Interviewer: The target is a spore coat protein from Paenibacillus: MTHFGGQMQPLTSKELEYVVDCLTNEDLLLKQCAAAASQTSNQAVYQFLAQEANAHQQHYNMLHESLQQHVQLAPAQPQG

The starting minibinder is: SDVEVALTAIEMVIAYYKAASKTINQADLLAWWIQNAKNRIKFLKAELKEDLPKKTKKRIRKLIKQAEELIEELKKKRRKVLAQ

All structures and binding outcomes here are computed predictions, not measurements.

Is the binder's Asn36 to Leu variant worth pursuing?

Designer: No, it is predicted to bind worse. Asn36, on helix 2, hydrogen-bonds to target His59, whereas leucine only grazes target Ala55. The position seems to prefer a polar side chain.

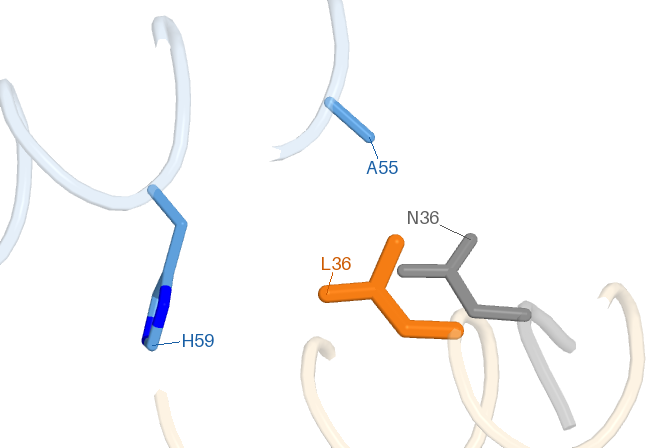
Asn36 to Leu is shown near target Ala55 and His59, with the old side chain gray, the new one orange and target residues blue. Dashes in these pictures mark polar contacts in a single prediction; the text follows the consensus of the predictions, so the two can differ.

Interviewer: Do Tyr16 to Arg and Leu29 to Phe together improve binding?

Designer: No, predicted binding falls sharply. Binder Tyr16 lies against target Cys22, Asn25, Glu26 and Leu29, while the binder's own Leu29 meets target His59 and Met62. The variant has no reliable pose, and this pairing cannot separate the edits' effects.

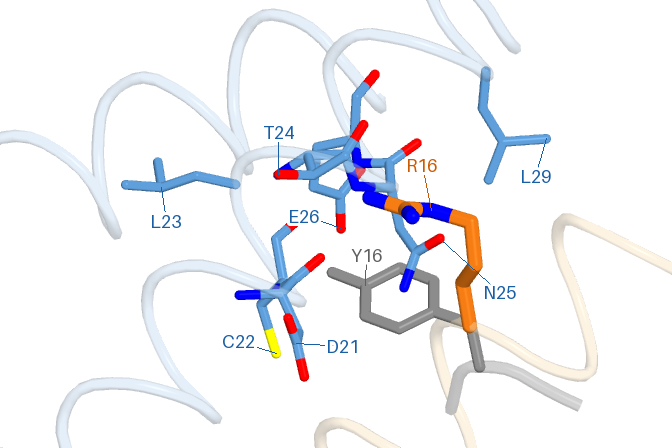
Tyr16 to Arg is overlaid on the parent's pose near target Cys22, Asn25, Glu26 and Leu29.

Interviewer: Does Val5 to Ser gain or lose affinity?

Designer: It loses a great deal of predicted affinity. Val5, on helix 1, only brushes target Ala36, so its contacts don't explain why the variant cannot be placed confidently.

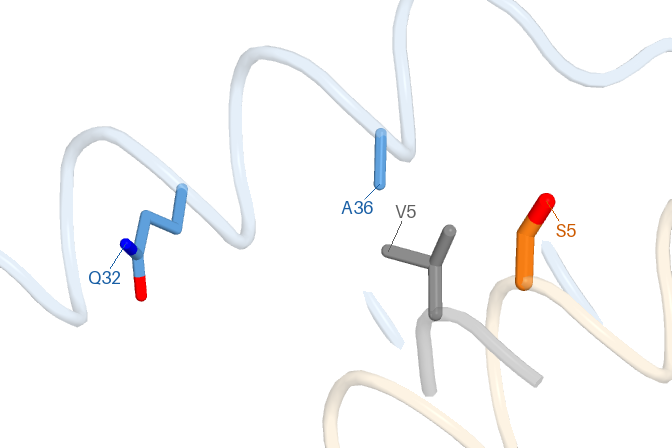
Val5 to Ser is shown with target Gln32 and Ala36.

Interviewer: Would Tyr16 to Arg alone compromise the binder's hold?

Designer: Yes, the expected hold is far weaker, with no dependable pose. Tyrosine offers both a ring for packing and a hydrogen bond to target Glu26. A flexible, charged arginine probably cannot reproduce that fit, even beside an acid.

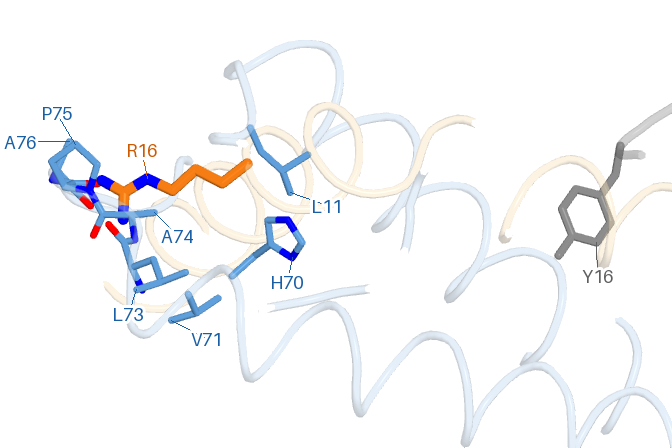
Tyr16 to Arg is overlaid on the parent's pose, with target Leu11, His70, Val71 and Leu73 among the residues drawn.

Interviewer: Is Asp2 to Leu worth pursuing?

Designer: No, it is predicted to bind far worse, and its placement is uncertain. Asp2, at the start of helix 1, hydrogen-bonds to target Thr40. Leucine's side chain cannot, and probably suits that polar loop poorly.

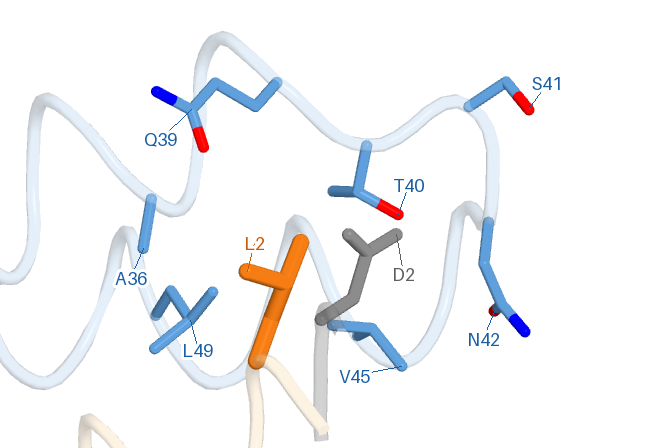
Asp2 to Leu is shown with target Thr40, Ser41, Asn42 and Val45.

Interviewer: Do Asp2 to Glu and Arg40 to Lys make it bind better?

Designer: No, computed binding drops steeply, although both charges are preserved. Glu2 reaches beyond target Thr40 to Ser41 and Asn42. Lys40 keeps the salt bridge to target Glu52 but stops packing against it, and binder Asn36 loses its bond to target His59. These mixed changes don't clearly explain so large a loss.

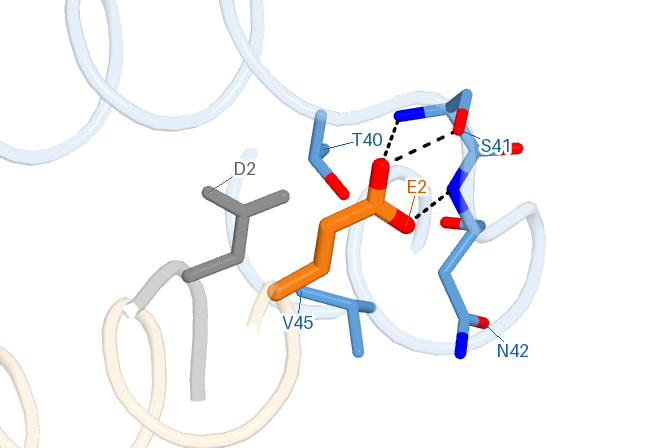
Asp2 to Glu is shown with target Thr40, Ser41, Asn42 and Val45.

Interviewer: Does Trp32 to Ala gain or lose affinity?

Designer: It makes a large predicted gain and becomes the parent sequence. On helix 2, tryptophan rests against target Gln58, while alanine meets Met62 instead. Binder Asp2 and Asn36 also gain packing, so removing the bulky ring may let the binder settle more snugly.

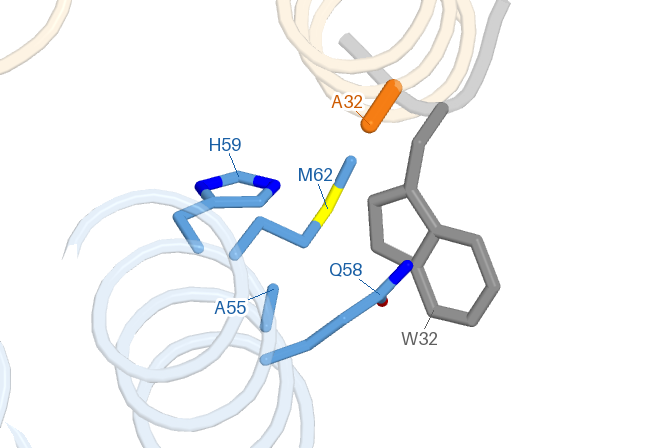
Trp32 to Ala is shown with target Gln58, His59 and Met62.

Interviewer: Would Val5 to Lys, Tyr16 to Phe and Val81 to Asn compromise the hold?

Designer: Yes, the modelled hold weakens greatly. Phe16 keeps the ring packing but loses the hydrogen bonds to target Glu26 and the Cys22 backbone. Lys5 only skims target Gln39, and position 81, on helix 3, makes no lasting contact. The missing hydroxyl is a plausible cause, but it isn't isolated.

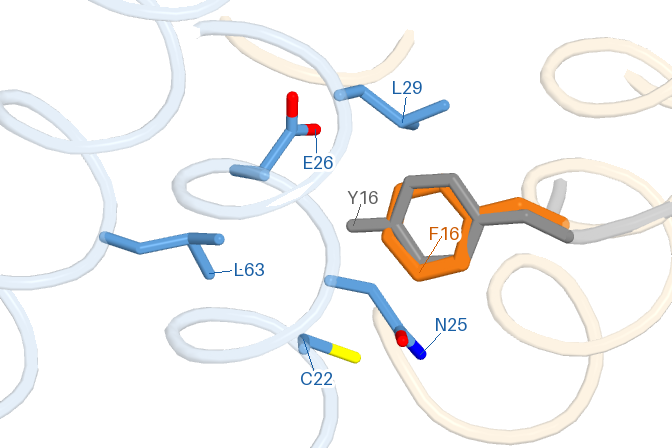
Tyr16 to Phe is shown with target Cys22, Asn25, Glu26 and Leu29.

Interviewer: Is Tyr16 to Arg worth pursuing with Ala32 in place?

Designer: No, predicted binding is again far worse, with no trustworthy pose. Ala32 apparently cannot make up for the tyrosine's packing and hydrogen bonds.

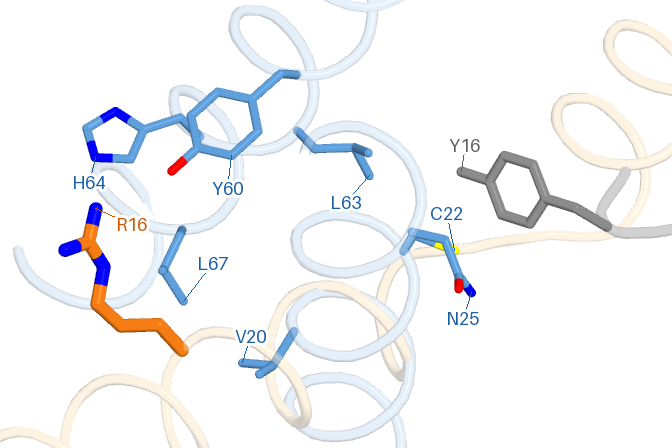
Tyr16 to Arg is overlaid on the parent's pose with target Cys22, Asn25, Tyr60 and Leu63.

Interviewer: Do Ala9 to Leu and Ile10 to Phe improve binding?

Designer: Yes, predicted binding rises, and both helix 1 edits enter the parent sequence. Ala9 hardly reaches target Leu49, whereas leucine nestles against Gln32 and Cys33, perhaps filling spare room. Phe10 gives up isoleucine's contact with target Phe48. Meanwhile, binder Trp33 gains a hydrogen bond to target Glu26, and Asn36 switches its bond from target His59 to Glu52. Neither edit can take the credit alone.

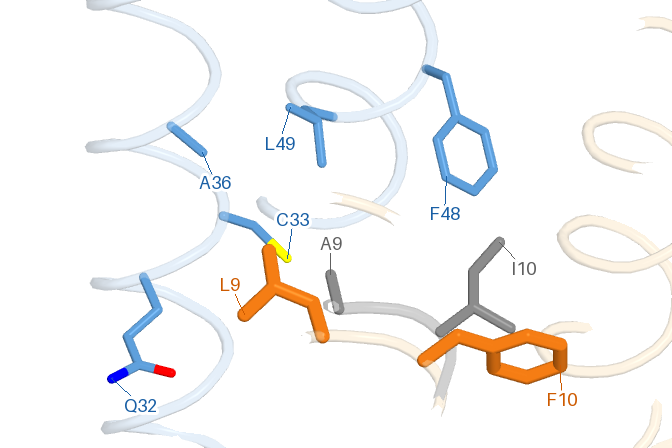
Ala9 to Leu and Ile10 to Phe are shown with target Gln32, Cys33, Phe48 and Leu49.

Interviewer: Does Met12 to Arg gain or lose affinity?

Designer: Neither: predicted affinity is about the same, so the parent sequence stays. Methionine's packing against target Leu29 and Gln32 gives way to a hydrogen bond with Gln32, apparently an even trade.

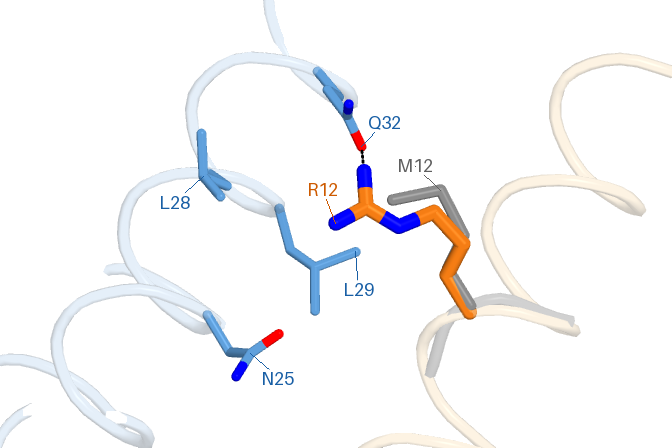
Met12 to Arg is shown with target Leu29 and Gln32.

Interviewer: Would Asn36 to Leu with Arg40 to Asp compromise the hold?

Designer: Yes, the expected hold is much weaker. Leu36 loses the hydrogen bond to target Glu52, and Asp40 replaces a salt bridge to that same residue with a nearby negative charge. Repulsion probably contributes. The binder also shifts, and its Trp33 loses the bond to target Glu26.

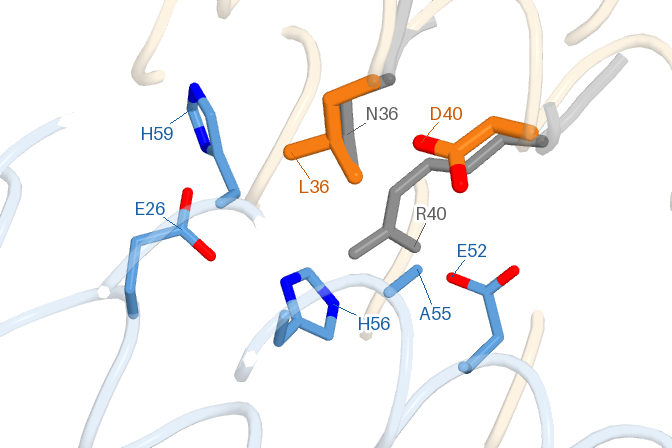
Asn36 to Leu and Arg40 to Asp are shown near target Glu52, His56 and His59, with the parent overlaid on the new pose.

Interviewer: Is Phe43 to Ser worth pursuing?

Designer: No, it is predicted to bind far worse, without a convincing pose. Phe43, on helix 2, covers target Val45 and Phe48, and serine is probably too small and polar for that hydrophobic patch.

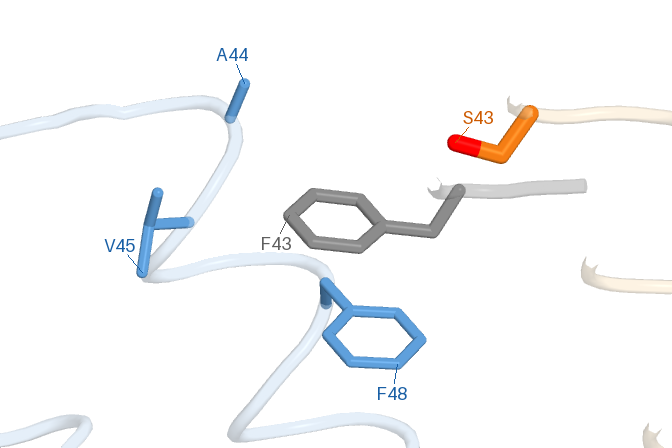
Phe43 to Ser is overlaid on the parent's pose near target Ala44, Val45 and Phe48.

Interviewer: Does Trp33 to Arg make it bind better?

Designer: No, computed binding falls a long way, and no clear pose emerges. Trp33 lies against target Cys22 and His59 while hydrogen-bonding to Glu26. Arginine can donate hydrogen bonds too, but likely cannot replace the broad, rigid ring.

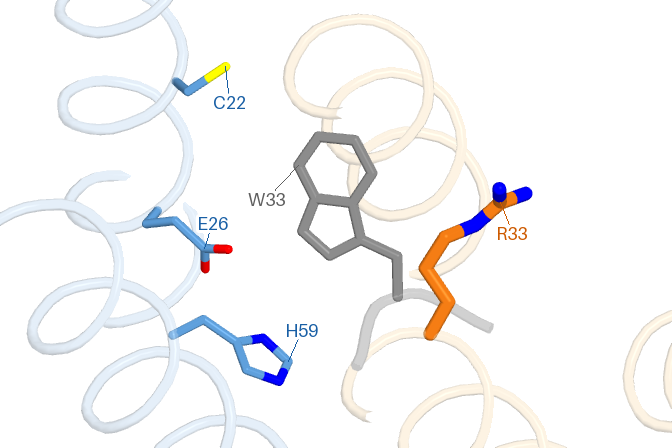
Trp33 to Arg is shown with target Cys22, Glu26 and His59.

Interviewer: Does Val3 to Tyr gain or lose affinity?

Designer: It loses heavily in the prediction and cannot be placed reliably. Val3, early in helix 1, makes only glancing contact with target Val45. A large ring might crowd that spot, but the contacts don't establish why.

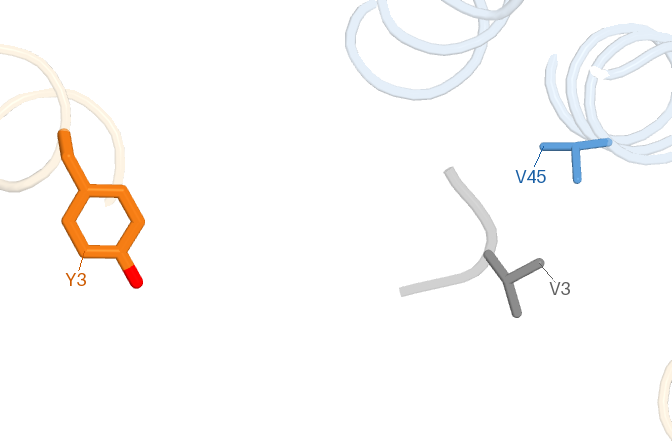
Val3 to Tyr is overlaid on the parent's pose beside target Val45.

Interviewer: Would Val13 to Leu with Tyr16 to Ala compromise the hold?

Designer: Yes, the modelled hold is far weaker. Val13 sits against target Leu29, which leucine only grazes. Ala16 keeps contact with target Asn25 but loses the tyrosine's other packing and its hydrogen bonds. Either edit could contribute.

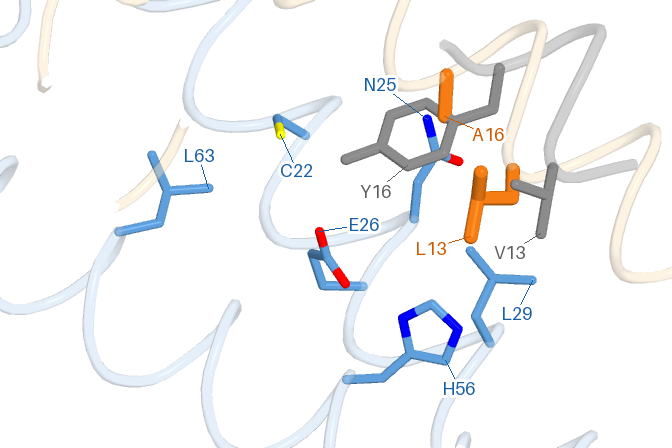
Tyr16 to Ala and Val13 to Leu are shown with target Cys22, Asn25, Glu26, Leu29 and His56.

Interviewer: Is combining Phe10 to Ile, Met12 to Arg and Arg40 to Ile worthwhile?

Designer: Yes, it is predicted to bind better and becomes the parent sequence. Ile10 regains contact with target Phe48, and Arg12 hydrogen-bonds to target Gln32. Ile40 stays against Phe48 while giving up the links to target Glu52 and His56, so the salt bridge is dispensable here. Since Arg12 alone changes little, hydrophobic cover around Phe48 may explain the gain, though neither isoleucine is isolated.

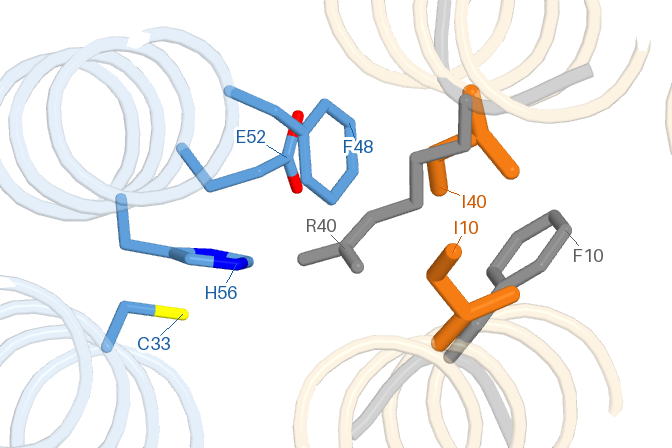
Arg40 to Ile and Phe10 to Ile are shown with target Phe48, Glu52 and His56.

Interviewer: Does Asn36 to Arg improve binding?

Designer: No, predicted binding declines. Arginine turns the hydrogen bond with target Glu52 into a salt bridge, but binder Val13 loses contact with target His56, and binder Gln26 and Trp33 lose hydrogen bonds. The longer side chain may disturb the surrounding fit.

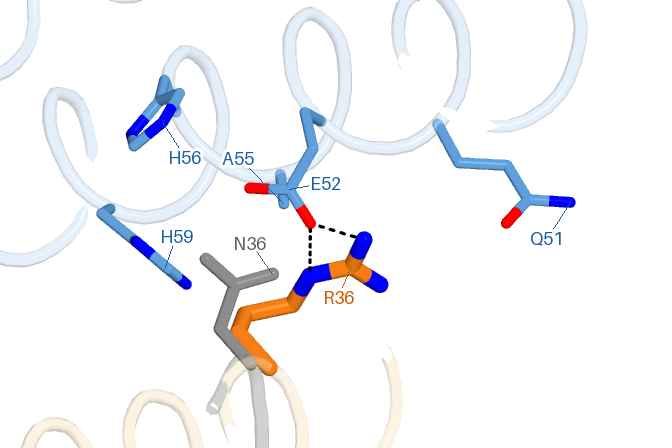
Asn36 to Arg is shown with target Glu52, Ala55, His56 and His59.

Interviewer: Which design is best overall?

Designer: The one carrying Ala9 to Leu, Met12 to Arg, Trp32 to Ala and Arg40 to Ile, with position 10 back at isoleucine. It has a confidently modelled interface and is predicted to bind far better than the start.

Its sequence is: SDVEVALTLIERVIAYYKAASKTINQADLLAAWIQNAKNIIKFLKAELKEDLPKKTKKRIRKLIKQAEELIEELKKKRRKVLAQ

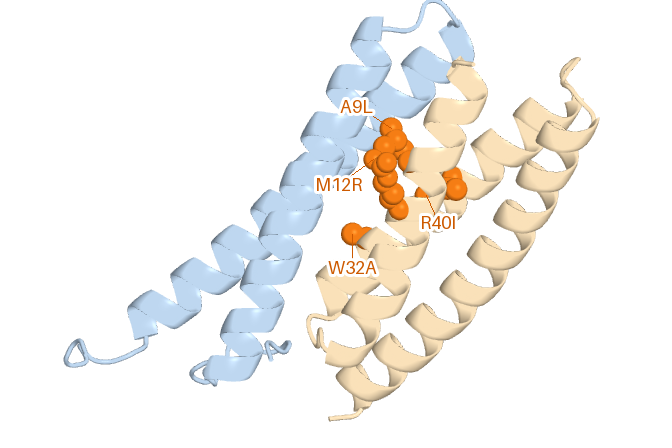
The whole final complex shows the target in pale blue and the binder in pale orange, with side chains that differ from the start as orange spheres.

Interviewer: What does this target want from a binder?

Designer: The predictions favor aromatic side chains that also hydrogen-bond, with binder Tyr16 and Trp33 both engaging target Glu26. They favor hydrophobic cover of target Phe48 by Ile10, Ile40 and Phe43, along with Leu9 against target Gln32 and Cys33, and Val13 against target Leu29. Short polar residues suit two sites: Asp2 beside target Thr40, and Asn36 between target Glu52 and His59. Binder position 32 does better small, while 12 accepts methionine or arginine.

They disfavor arginine at binder positions 16, 33 and 36, serine at 43, and probably an acid facing target Glu52. They also favor keeping binder Val3 and Val5, even though both touch the target only lightly.